The binder covers a largely hydrophobic helical face, and the loops beside it, on the ascorbate-specific PTS system EIIA component from Bacillota. Every structure and outcome here comes from computation, and nothing was measured in an assay.

Target: MISTALNASTIRLNVNAKNWEDAARKAGDLLLKNKSINEEYIESMVQSVHEFGPYIVIAPGIALFHARPESNVYEICLSMLTLQTPVEFGAGDKDPVDLIFALGAIDHDSHLQLMAGLMKVLQDNNLLESIRKAQSVEQVIKLINYKLEE

Starting binder: DFDVKEELMKVLEEAFEELEKVIEEAENDEELEELAPPIFRKYAGRFRELIRKEEDDDEAKELARIILFFLLIIFSFVVPPPR

Backbone model:
């Protein structure tokens, strides 16, 4: 459920990131602090972009970090950052990025409720703008929960 | 009024329902790895066909790309590559 994955411990607003790698590590750190993942998972997310390029920039301004979970993800998890200053990923006309997600998932699990919820959020441009303008994590949580109840 | 974005989301919901059913019905990982790939191929094909019909709708194409990206991620969770 996206509503349980995104909460006060996994959302940070107006984050200062020096570059895309710093953004990835900051998004992953929220999951690490919750003990949902280990350090190797964060390294895997970063190395995936170094190896394959910025394929995880999935829409203008939006990145979804993820990697193969292996033994490095202990529970399904999702974090979200909004960035104070957007960063360049090298993704052409999708740059710059100001909305960062990091996803950890477990093999042979459905995860479909989380993924469906995330898709509902990502396809709603008005909601994304409201999230970008939000002044508190509580506001973001309310916006997302209201969308999911439609 | 026909709305391609609404149709894309409806087809995605159908895909999720079908995949969820197979995940629930499969007795083990081996059976899941046999039953899931045809579902992913079927729905990826449907999304590509919908995009082909709507060449000039940039928003619909963007949404469909995100959907295909999500299907790939979900497929990798359901049927992980060999270790």
């Amino acid at each position: 459920m996206i509503s349980t994955a995104l909460n006060a411990s996994t959302i940070r607003l107006n984050v200062n990131a020096k570059n895309w790698e710093d953004a990835a590590r900051k998004a992953g750190d929220l999951l690490l602090k919750n003990k949902s993942i280990n350090e190797e998972y964060i390294e895997s997310m970063v190395q995936s972009v170094h190896e394959f390029g910025p394929y995880i920039v999935i829409a203008p301004g939006i990145a979804l970090f993820h990697a193969r979970p292996e033994s490095n993800v202990y529970e399904i998890c999702l974090s979200m950052l909004t960035l104070q200053t957007p960063v360049e990923f090298g993704a052409g006309d999708k740059d710059p990025v100001d909305l960062i997600f990091a996803l950890g998932a477990i093999d042979h699990d459905s995860h479909l409720q989380l993924m469906a919820g995330l898709m509902k959020v990502l396809q709603d441009n008005n909601l994304l703008e409201s999230i970008r303008k939000a002044q508190s994590v509580e506001q973001v949580i309310k916006l997302i929960n209201y969308k999911l109840e439609e | 009024d026909f709305d391609v974005k609404e149709e894309l989301m409806k087809v995605l919901e159908e895909a999720f329902e079908e995949l969820e059913k197979v995940i629930e019905e499969a007795e083990n990982d081996e059976e899941l790895e046999e039953l899931a790939p045809p579902i992913f191929r079927k729905y990826a094909g449907r999304f590509r066909e919908l995009i082909r019909k709507e060449e000039d709708d940039d928003e619909a194409k963007e949404l469909a790309r995100i959907i295909l990206f999500f299907l790939l991620i979900i497929f990798s969770f359901v049927v992980p590559p060999p270790r």

The binder has three helices and a short tail. Its third helix lies against target H66, M115 and M119, its first against target L112 and A116, and its second reaches target H108. Substitutions are always in the binder, and each candidate is compared with the parent sequence, the best design up to that point.

## Candidate 1

Q: What does M9V/F69L/R83K do?

A: Predicted affinity is far lower, and no reliable complex emerges. In the parent, M9 touches target M119 and Q123, F69 meets target Y55, I58 and H66, and R83 grazes target R68. Smaller hydrophobic side chains may leave gaps, but no single substitution can be blamed.

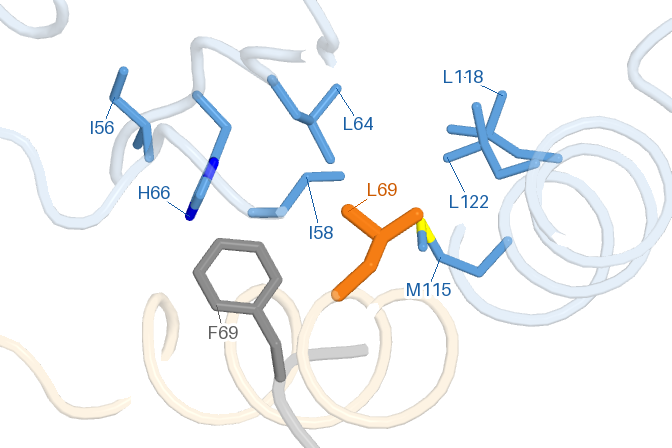
F69L near target I58, L64 and H66, with the old side chain gray, the new one orange and target residues blue. Each close-up shows one of several predicted models, with close polar atoms joined by dashes; only those that persist from model to model count as bonds in the text.

## Candidate 2

Q: How does the charge reversal E30K fare?

A: Computed binding goes down sharply. Neither side chain holds a steady target contact from this spot in helix 2. Binder P81 loses its backbone hydrogen bond to target R68, but the contacts do little to explain so large an effect.

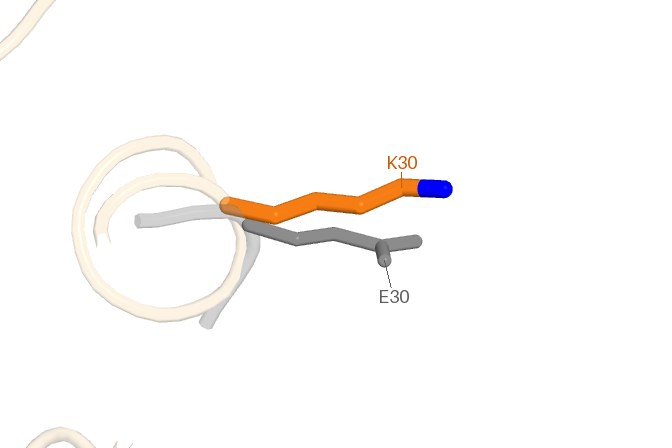
E30K, with the old binder overlaid on the new pose and no target residue close enough to draw.

## Candidate 3

Q: What follows from D29Q/F69Q/F77L?

A: The trio is predicted to impair binding. Q29 hydrogen-bonds to target H108, and Q69 to the backbone of target Y55. However, Q69 no longer reaches target H66, and L77 lacks the phenylalanine's contacts with target L103 and A105. The new bonds may not make up for two lost rings.

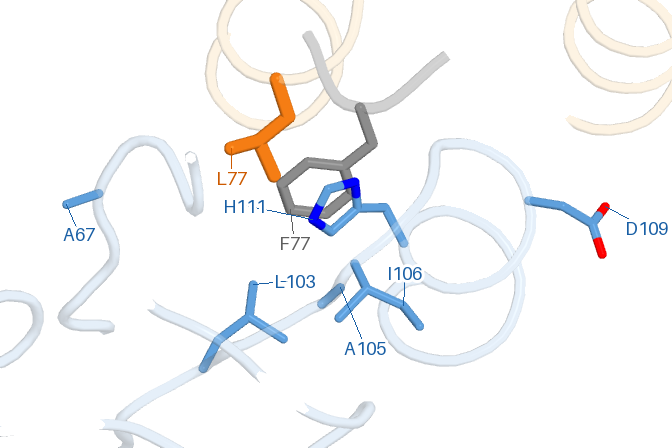
F77L beside target L103, A105 and H111.

## Candidate 4

Q: And D29E/F69A/R83H?

A: Predicted affinity is much lower. The pose shifts, and E29 forms a salt bridge with target R68. Of the phenylalanine's partners, little A69 keeps only target I58, while H83 has no steady contact. A new salt bridge does not guarantee a gain.

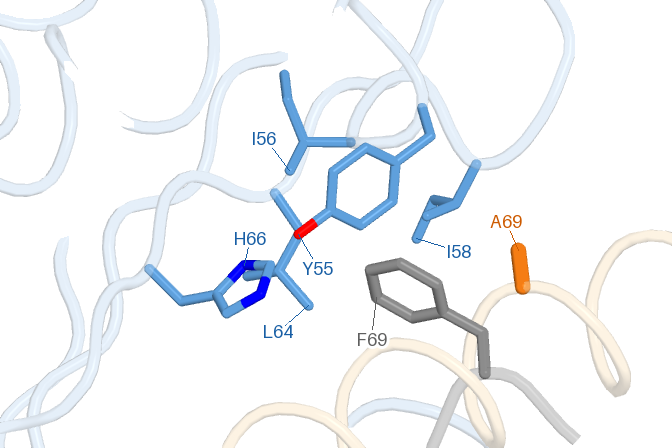
F69A near target Y55, I58 and H66.

## Candidate 5

Q: What happens with F16I in helix 1?

A: Computed binding goes down. Isoleucine touches target L112 and A116, just as phenylalanine does, so the broader ring probably covers this hydrophobic patch more fully.

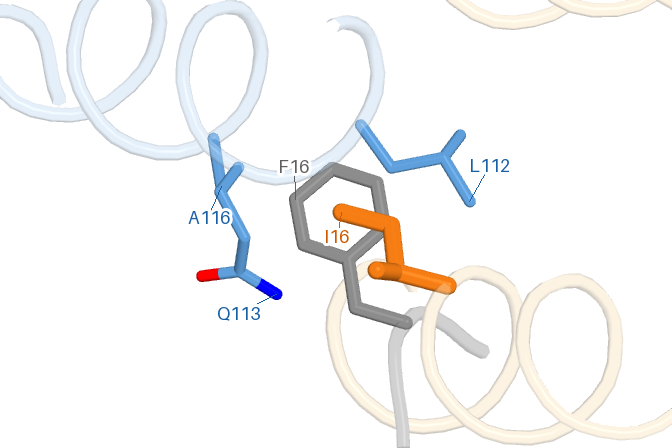
F16I facing target L112, Q113 and A116.

## Candidate 6

Q: How does E14K/R41N/I67V compare?

A: It is predicted to impair binding severely, leaving no dependable pose. Only I67 has a steady partner in the parent, target M119. Valine may fall short of it, though the other two substitutions could act through the binder's fold or charge.

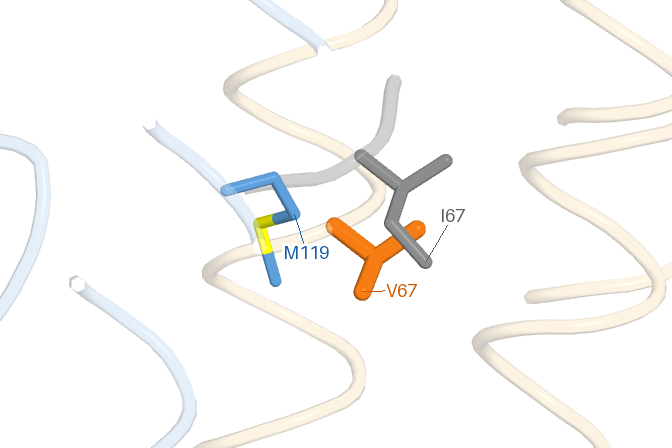
I67V next to target M119.

## Candidate 7

Q: What does D29E do alone?

A: Computed binding goes down steeply. Glutamate hydrogen-bonds to target H108, where aspartate simply rested, but the pose shifts. Binder F69 loses target H66, and binder F70 trades target L64 for I58. The longer acid may gain its bond at the expense of packing elsewhere.

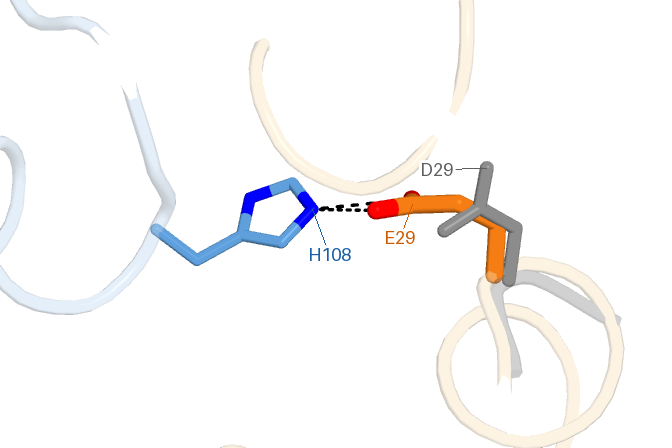
D29E by target H108, with the old binder overlaid on the new pose.

## Candidate 8

Q: What comes of M9Y/E33S/V78H?

A: Predicted affinity is far lower, with the binder's placement unresolved. In the parent, M9 lies against target M119 and Q123, E33 hydrogen-bonds to target H108, and V78 brushes target H108 and D109. Serine may be too short, or either ring awkward to fit.

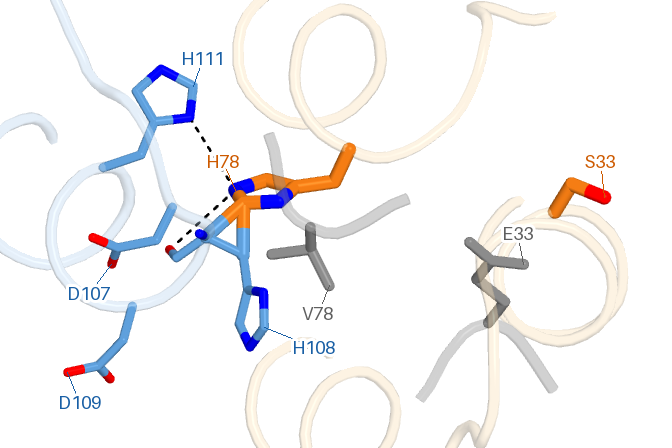
V78H and E33S around target D107, H108 and D109.

## Candidate 9

Q: What is the effect of I73E/V78I/R83H?

A: Predicted affinity is higher, and this becomes the parent sequence. Isoleucine 73 only rested on target H66, whereas E73 also hydrogen-bonds to it and touches target M115. The larger I78 settles against target H108, and H83 hydrogen-bonds to target R68, both firming up glancing contacts. An acid plausibly suits a neighbouring histidine, but the three share the credit.

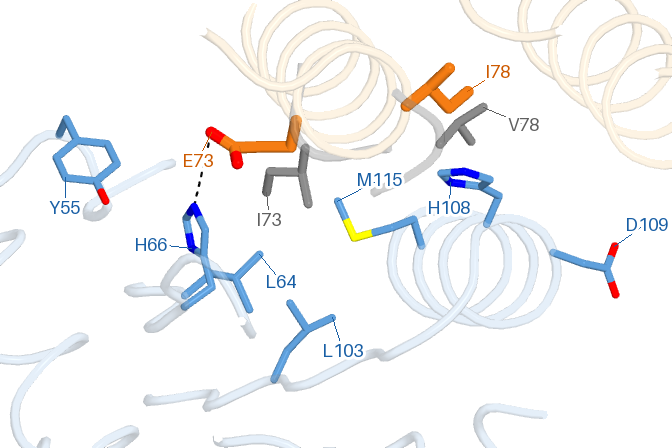
I73E and V78I with target H66, H108 and M115.

## Candidate 10

Q: How does F16Y/L19V/L32A fare?

A: Computed binding goes down a long way, and no trustworthy pose remains. The parent's F16 and L19 meet target L112, and its L32 meets target H108. Shrinking both leucines and adding a hydroxyl could each disturb that packing.

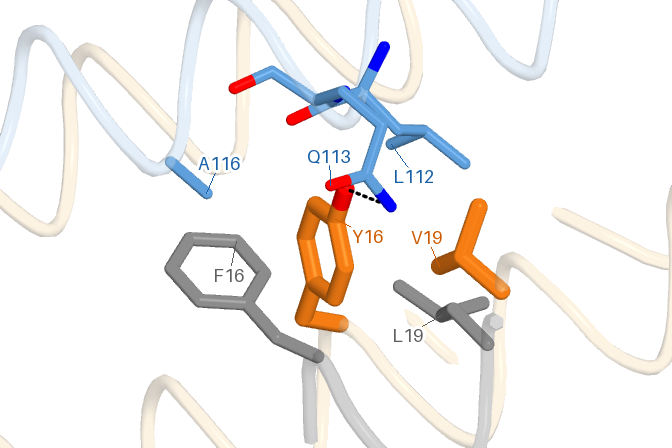
F16Y and L19V near target L112 and A116.

## Candidate 11

Q: What about L32A/E73I/I74Y?

A: These substitutions are predicted to impair binding greatly, with no credible complex. Isoleucine cannot make E73's hydrogen bond to target H66, and alanine offers target H108 less surface. Tyrosine may crowd the space I74 fills among target H111, L112 and M115.

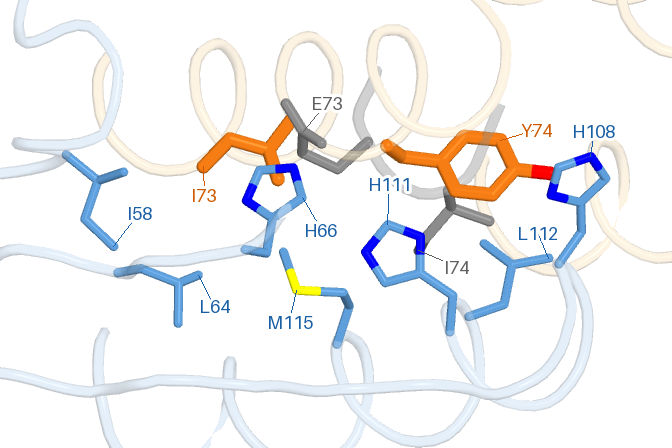
E73I and I74Y among target H66, H111, L112 and M115.

## Candidate 12

Q: Where does L63M/I67T/I78L lead?

A: Predicted affinity is much lower. M63 and T67 add hydrogen bonds to target Q123, and L78 still touches target H108. Meanwhile binder I66 loses target M119, F77 loses target I106, and P81 loses its bond to target R68. Polar threonine may be a poor neighbour for the methionine, though it is not tested alone.

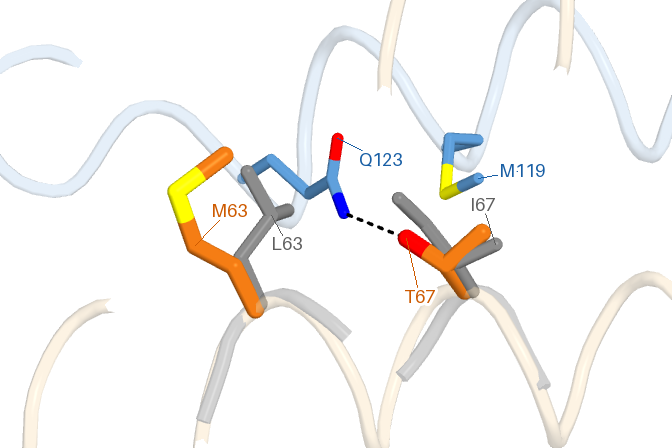
L63M and I67T beside target M119 and Q123.

## Candidate 13

Q: What does the added hydroxyl of F77Y do?

A: Computed binding goes down. Tyrosine keeps target P69, D107, H108 and H111 but loses A105 and I106, and binder P81 parts from target R68. The hydroxyl probably stops the ring from seating as deeply.

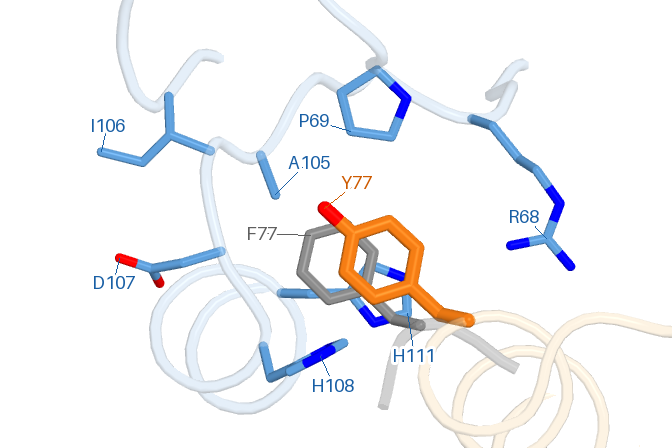
F77Y among target P69, A105, I106 and H111.

## Candidate 14

Q: How does E20Y compare?

A: Predicted affinity is about the same, so the parent stays. Glutamate hydrogen-bonds to target Q113 but sits near the like charge of target D109. Tyrosine gives up both and lies against target L112 and Q113, apparently an even trade.

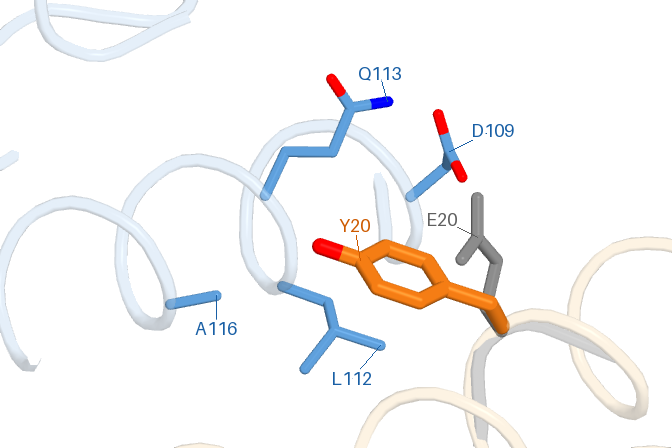
E20Y near target D109, L112 and Q113.

## Candidate 15

Q: What happens with L32T in helix 2?

A: It is predicted to impair binding. Threonine still touches target H108, while the backbone bond to target R68 passes from binder P81 to S76. A shorter, more polar side chain probably covers the histidine less well, and threonine is also less suited to a helix.

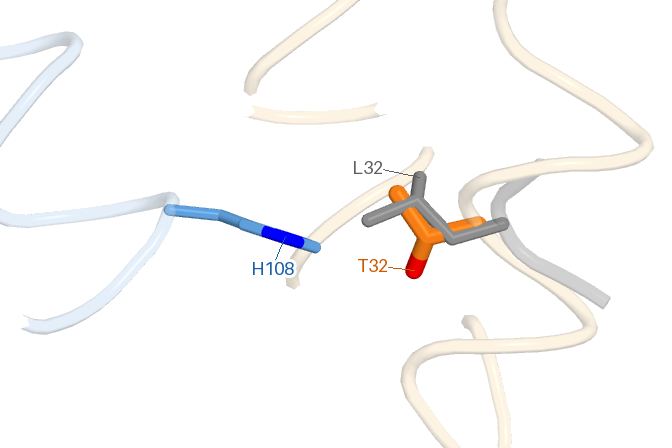
L32T against target H108.

## Candidate 16

Q: What does I66L do in helix 3?

A: Computed binding goes up, and L66 joins the parent sequence. Isoleucine touches target A59 and M119, whereas leucine keeps M119 and exchanges A59 for target I58 and L122. Branching farther from the backbone seems to let the same bulk reach these larger hydrophobic partners.

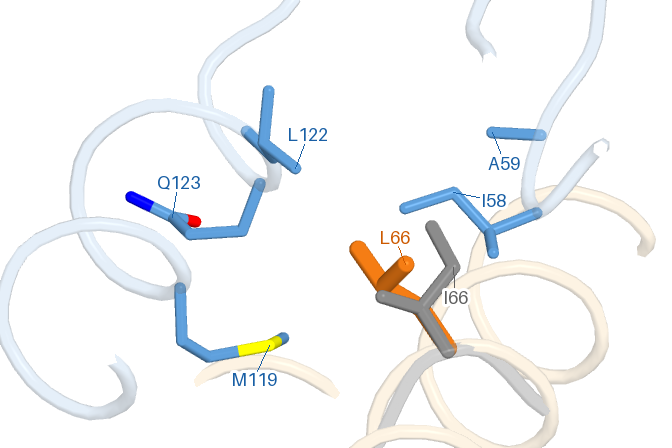
I66L among target I58, A59, M119 and L122.

## Candidate 17

Q: What is the effect of L19M?

A: Predicted affinity is lower. Both side chains only graze target L112, so the contacts offer no explanation. Leucine may simply pack better within the binder.

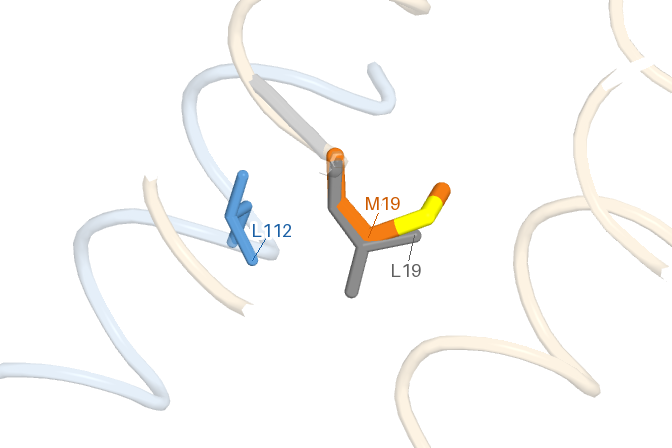
L19M near target L112.

## The resulting design

The best design is candidate 16, which carries I66L/I73E/V78I/R83H. Its modelled interface is confident, and its predicted affinity is far higher than that of the starting binder.

Final binder: DFDVKEELMKVLEEAFEELEKVIEEAENDEELEELAPPIFRKYAGRFRELIRKEEDDDEAKELARLILFFLLEIFSFIVPPPH

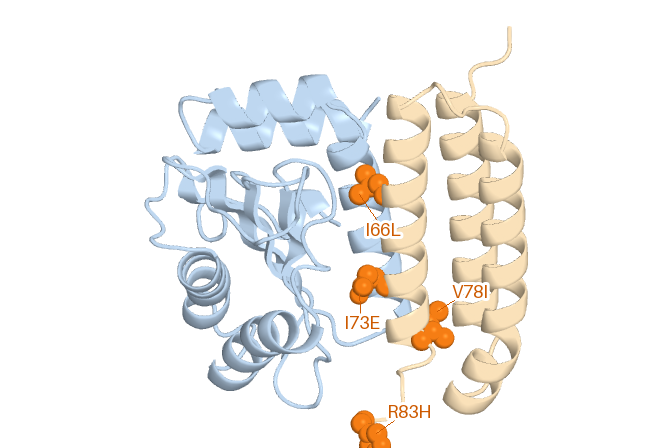
The whole final complex, with the target pale blue, the binder pale orange and the side chains that differ from the start as orange spheres.

## What this target wants

The predictions favor a hydrophobic centre on binder helix 3. L66, F69, F70 and I74 together cover target I58, L112, M115, L118, M119 and L122, with leucine preferred to isoleucine at 66. Binder F77 belongs by target A105, I106 and H111, and in helix 1, F16 covers target L112 and A116 while M9 and L12 meet target M119.

Around the target's histidines, the favored design places E73 to hydrogen-bond with H66, and L32 and I78 to pack against H108. The support for E73 and I78 comes from a joint change with H83. Binder P81 keeps a backbone bond to target R68, and position 20 accepts glutamate or tyrosine.

The predictions argue against isoleucine at 16, methionine at 19, glutamate at 29, lysine at 30, threonine at 32 and tyrosine at 77. Every candidate replacing F69 also loses ground, though always alongside other substitutions. Above all, they discourage trading close packing for an extra hydrogen bond or salt bridge.